# Mutational analysis of a nanobody designed against an ArsR family regulator

The target was a bacterial ArsR family transcriptional regulator: MLVAIRLLEESYPSELAALLGVRPYAVQSILASLEREAIIVSRLMGRTRTVSLNPRYFAHVELSALLWKLGEHDMDLQARLAARRRRPRRAGKPGLL

The starting binder was a nanobody (VHH): EVKLVESGGGLVQPGGSLRLSCAASGFTDDDYEIGWYRQTPGKQRDLVADIDNEDDTDYGDSVKGRFTISRDNTKNTVYLQMNSLKPEDTAVYYCARLIEIGYDFYYYWGQGTQVTVSS

Residues are numbered sequentially along each chain, without an antibody numbering scheme. All structures and effects on binding described here were inferred by computation, and none was observed experimentally.

The site on the target comprised helical residues P13, S14, A17, P24, Y25, V27 and Q28, strand residues T48 and R49, and loop residues Y12, R23 and R47. In the starting model, binder E33, D50 and D52 formed salt bridges with target R23, while binder L47, D50, D58 and L98 surrounded target Y25. CDR3 covered most of the remainder, with F105 lying against six helical residues of the target.

1. The mutant D58G/G102Y was inferior to the starting design by the score. In CDR2, D58 had rested against target Y25 and hydrogen-bonded to it, whereas G102 in CDR3 had no stable partner. Glycine removed the side chain at one position and tyrosine added bulk at the other, but the mutant could not be placed reliably on the target, and neither effect was isolated.

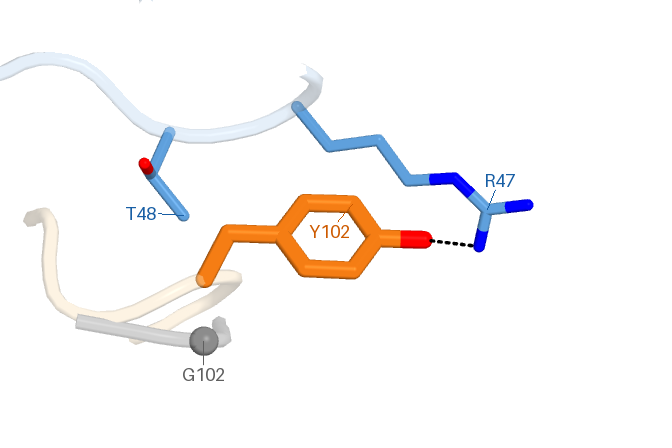
Binder mutation G102Y near target R47 and T48, with the old side chain in gray, the new one in orange and target residues in blue. These views use one predicted model apiece and draw its polar contacts as dashes; only those that persist from model to model count as bonds in the text.

2. E33T with L98I was predicted to impair binding. Binder E33 had paired with target R23 and touched P24, and binder L98 had covered target P24 and Y25. No dependable complex emerged. Threonine lacks the charge for a salt bridge and isoleucine branches closer to the backbone than leucine, so either could have disturbed this patch.

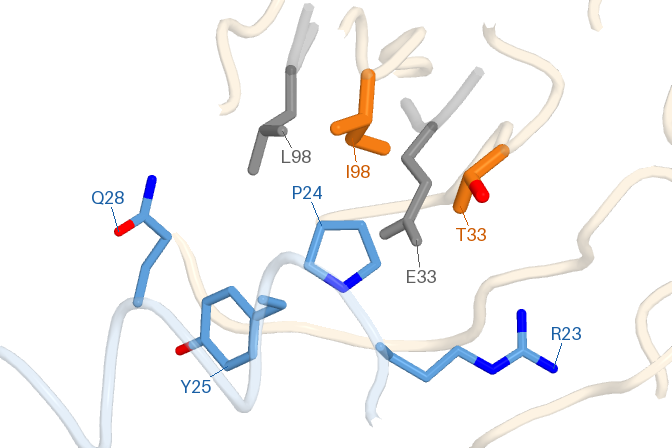
Binder mutations E33T and L98I with target R23, P24, Y25 and Q28.

3. Predicted affinity was lower for E33D/Y103G. Aspartate kept the charge at binder position 33 but shortened its reach toward target R23. Binder Y103 had lain against target Y12 and T48 and made backbone hydrogen bonds with S14. Glycine removed the ring and may have loosened that backbone, although the mutant's binding geometry was uncertain.

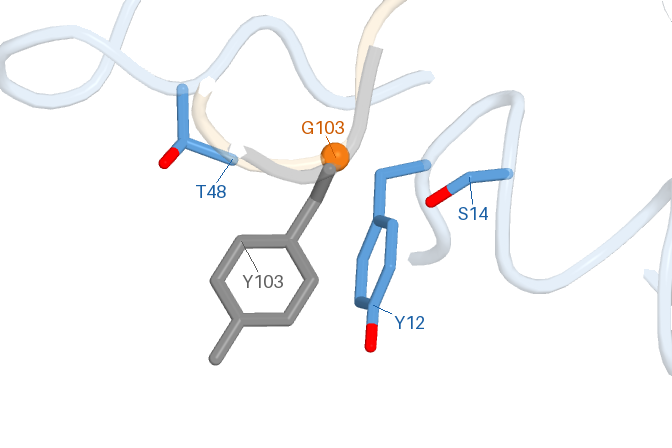
Binder mutation Y103G with target Y12, S14 and T48.

4. I51P combined with Y103F was inferior by the score. Binder I51 had only grazed target R23, but proline could have distorted the backbone between D50 and D52, both partners of that arginine. Phenylalanine retained the ring of binder Y103 and lost only its hydroxyl. Without a trustworthy model of the complex, the cause remained open.

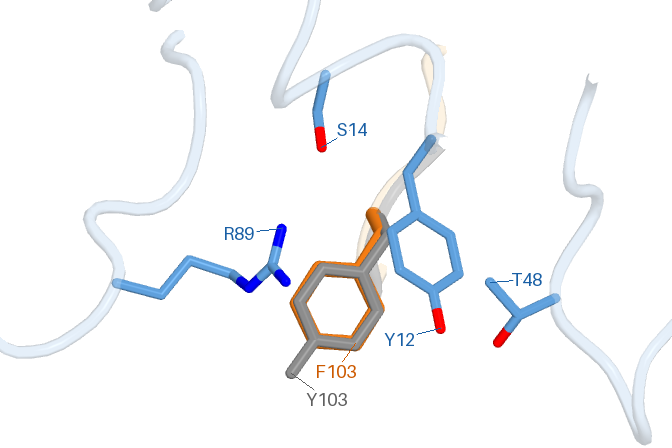
Binder mutation Y103F with target Y12, S14, T48 and R89.

5. The CDR1 pair Y32W and E33N lowered predicted affinity. Y32 had made no persistent contact, while E33 had offered a negative charge to target R23. A neutral amide or a bulkier neighbouring ring might each have been unfavorable, but the new contacts could not be established.

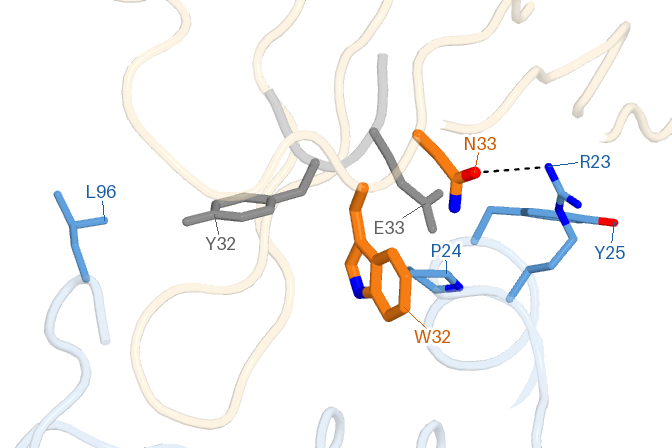
Binder mutations E33N and Y32W with target R23, P24, Y25 and L96.

6. I51W together with D104E was predicted to impair binding. Binder D104 had sat against target P13 and formed a salt bridge with R49. Glutamate preserved the charge but added a methylene, while tryptophan put a large ring among the acidic CDR2 residues. Poor steric fit was plausible at either position, though no reliable arrangement was obtained.

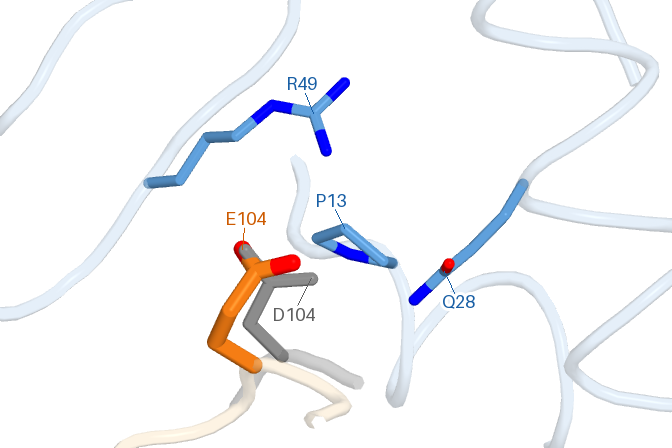
Binder mutation D104E with target P13, Q28 and R49.

7. For I51A/D104Y, predicted affinity was far lower, and the starting sequence remained the best design so far. Tyrosine removed the carboxylate that had paired with target R49, and alanine may have weakened the internal support of CDR2. Both explanations were tentative, since the mutant had no well-defined position on the target.

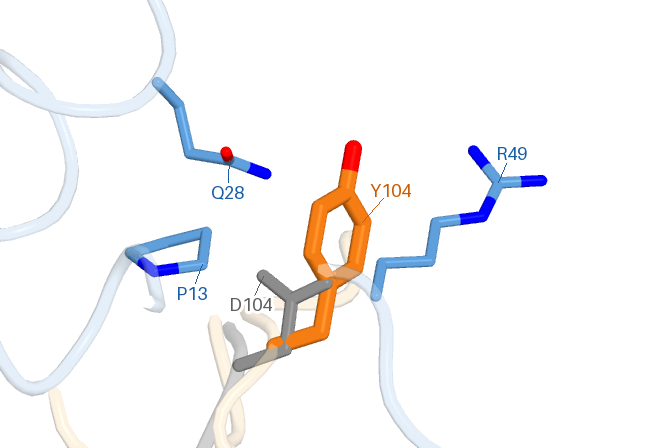
Binder mutation D104Y with target P13, Q28 and R49.

8. T57P with I99V was superior by the score and became the best design so far. Binder residue 57 only brushed target R23 before and after, and residue 99 had no lasting contact in either form. The salt bridge from binder E33 to target R23 was lost. The contacts therefore did not explain the gain, which might have reflected altered loop conformation.

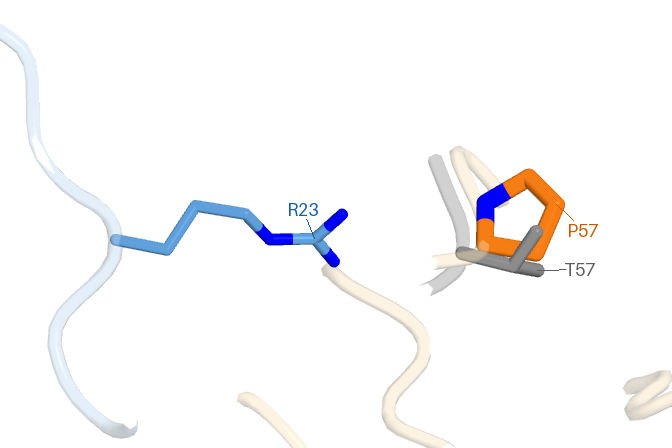
Binder mutation T57P beside target R23.

9. The reversion P57T, accompanied by L98I, was predicted to impair binding. Isoleucine kept the contact with target P24 but lost Y25, and the binder shifted. Binder D50 also lost its packing with target Y25, D58 its hydrogen bond to Y25, and D52 its packing with target R23. The restored E33 salt bridge and new hydrogen bonds from binder D104 and Y107 apparently did not compensate.

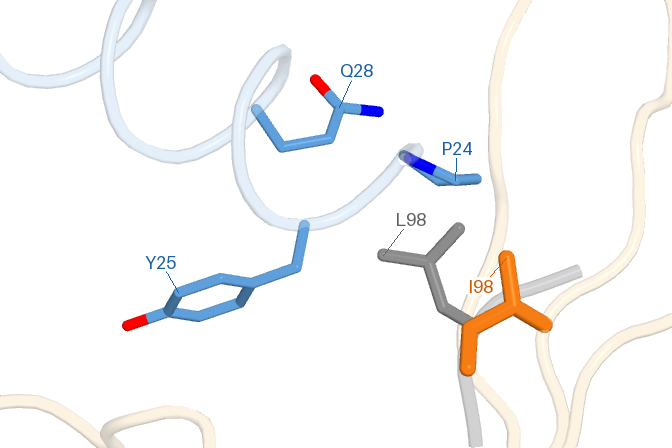
Binder mutation L98I with target P24, Y25 and Q28.

10. G26M/I101M was inferior by the score to the best design so far. Neither position engaged the target consistently, before or after mutation. Elsewhere, target R23 exchanged its salt bridge with binder D52 for one with E33, and binder D104 gained a hydrogen bond to target Q28. These indirect changes offered no clear explanation.

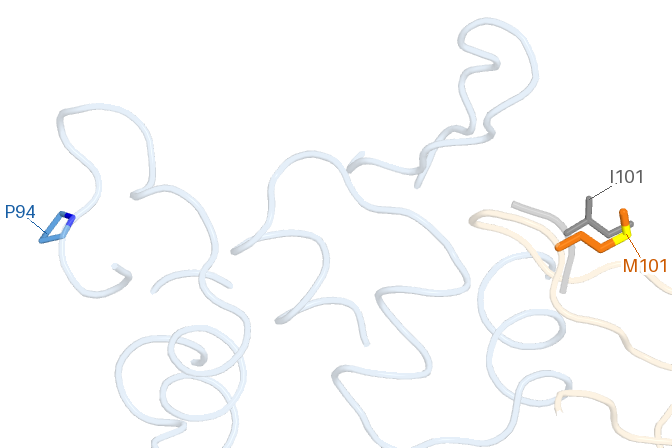
Binder mutation I101M with target P94.

11. Predicted affinity was lower with D29I and D58E. Binder residue 29 still had no regular partner. The longer acid at 58 gave up target Y25 for a salt bridge with R23, and binder D50 and L98 also left Y25, although Y37 gained contact with it. Extra charge pairing at an already well-served arginine may have been a poor exchange for that packing.

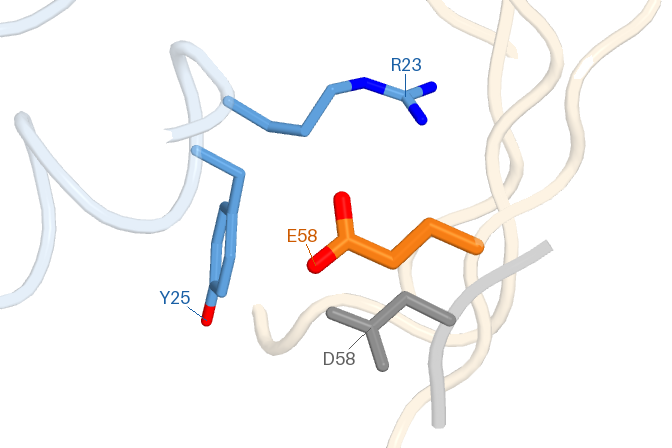
Binder mutation D58E with target R23 and Y25.

12. L98V with Y107W was predicted to improve binding, and both mutations were carried forward. Binder Y107 had lain against target Q28 alone, whereas tryptophan spanned P24, Y25 and Q28; the smaller V98 kept only P24. The binder moved, with Y37 replacing D50 and D58 against target Y25, Y32 reaching target P24, and D104 hydrogen-bonding to target Q28. The broad indole plausibly suited the proline and tyrosine rings, with valine making room, but the mutations were not tested separately.

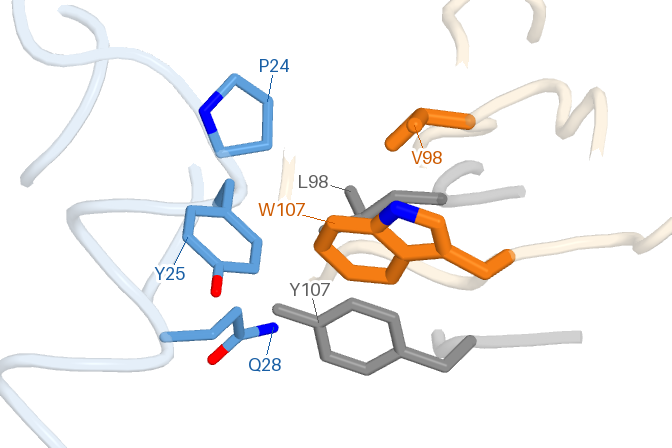
Binder mutations Y107W and L98V with target P24, Y25 and Q28.

13. The mutant I101E/G102Y had higher predicted affinity and became the best design so far. Binder G102 had scarcely reached target T48, but tyrosine lay against target R47 and hydrogen-bonded to it. Binder F105 also picked up target V27, while residue 101 remained without a stable contact. Tyrosine suits arginine by offering both an aromatic face and a polar group. G102Y had also appeared in the inferior first mutant, so any benefit was either masked there or dependent on the other mutations.

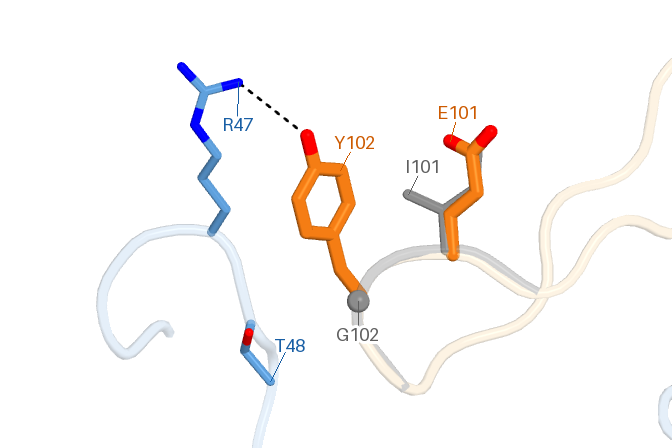
Binder mutations G102Y and I101E with target R47 and T48.

14. The double reversion Y102G/W107Y was far inferior by the score. Glycine abandoned target R47, and Y107 made a hydrogen bond to the backbone of target Y25 in place of the indole's broad packing. Binder F105 also lost target V27. The size of the decline suggested that the two aromatic side chains together mattered considerably.

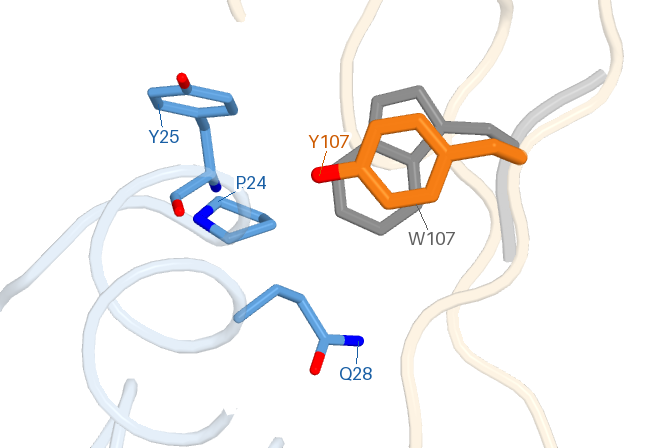
Binder mutation W107Y with target P24, Y25 and Q28.

15. V98I with Y102G was predicted to impair binding. Isoleucine touched target P24 just as valine had, whereas glycine again gave up target R47, and binder F105 lost its backbone hydrogen bond with target Q28. This was consistent with a useful role for Y102, although I98 could have contributed. The milder decline than in the preceding mutant also suggested value in retaining W107.

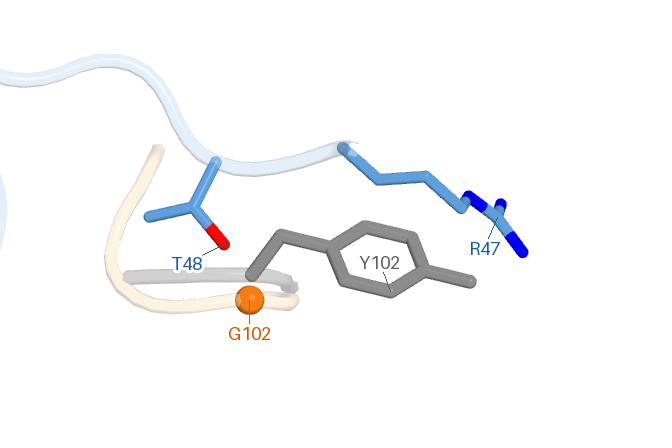
Binder mutation Y102G with target R47 and T48.

16. D58I and E100L together lowered predicted affinity. Isoleucine at 58 made closer contact with target R23 than aspartate had. Binder E100, however, had touched and hydrogen-bonded to target S14, which leucine hardly reached, and binder F105 lost target V27. A nonpolar side chain cannot hydrogen-bond to serine, making position 100 the likelier, though unproven, source of the loss.

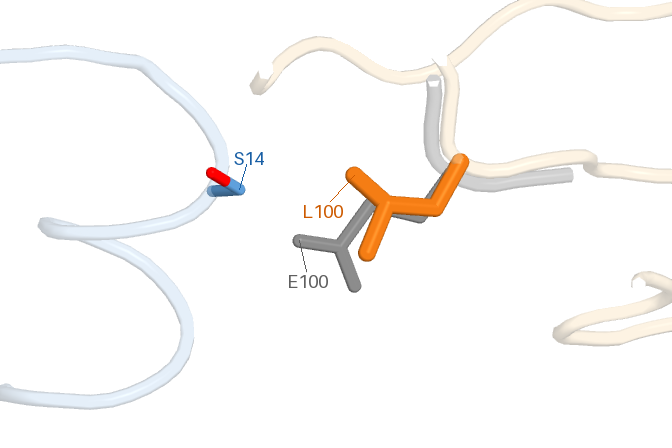
Binder mutation E100L beside target S14.

The best design overall was mutant 13, carrying T57P, L98V, I99V, I101E, G102Y and Y107W. It was far superior to the starting design by the score, and its interface was predicted with moderate confidence.

Its sequence was: EVKLVESGGGLVQPGGSLRLSCAASGFTDDDYEIGWYRQTPGKQRDLVADIDNEDDPDYGDSVKGRFTISRDNTKNTVYLQMNSLKPEDTAVYYCARVVEEYYDFYWYWGQGTQVTVSS

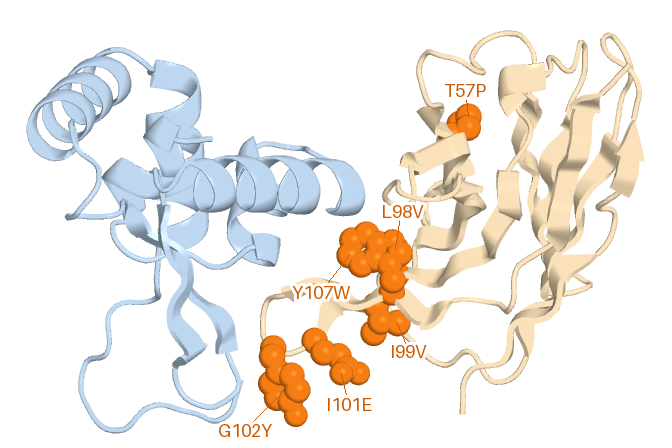
The whole final complex, with the target in pale blue, the binder in pale orange and side chains that differ from the start as orange spheres.

Taken together, the predictions favored acidic residues around two target arginines: binder E33, D50 and D52 at R23, and D104 at R49. They favored aromatic coverage of the target's helical surface, with binder W107 across P24, Y25 and Q28 beside a compact V98, F105 against S14, A17, P24 and V27, and framework Y37 and L47 against Y25. Target S14 was best served by hydrogen bonds from binder E100 and the Y103 backbone, and target R47 by tyrosine at 102.

The predictions disfavored mutants that replaced binder E33, Y103 or D104, even conservatively, altered I51 or D58, placed isoleucine at 98 or leucine at 100, or removed Y102 or W107. Because every mutant carried two mutations, these preferences apply more securely to the combinations tested than to single residues.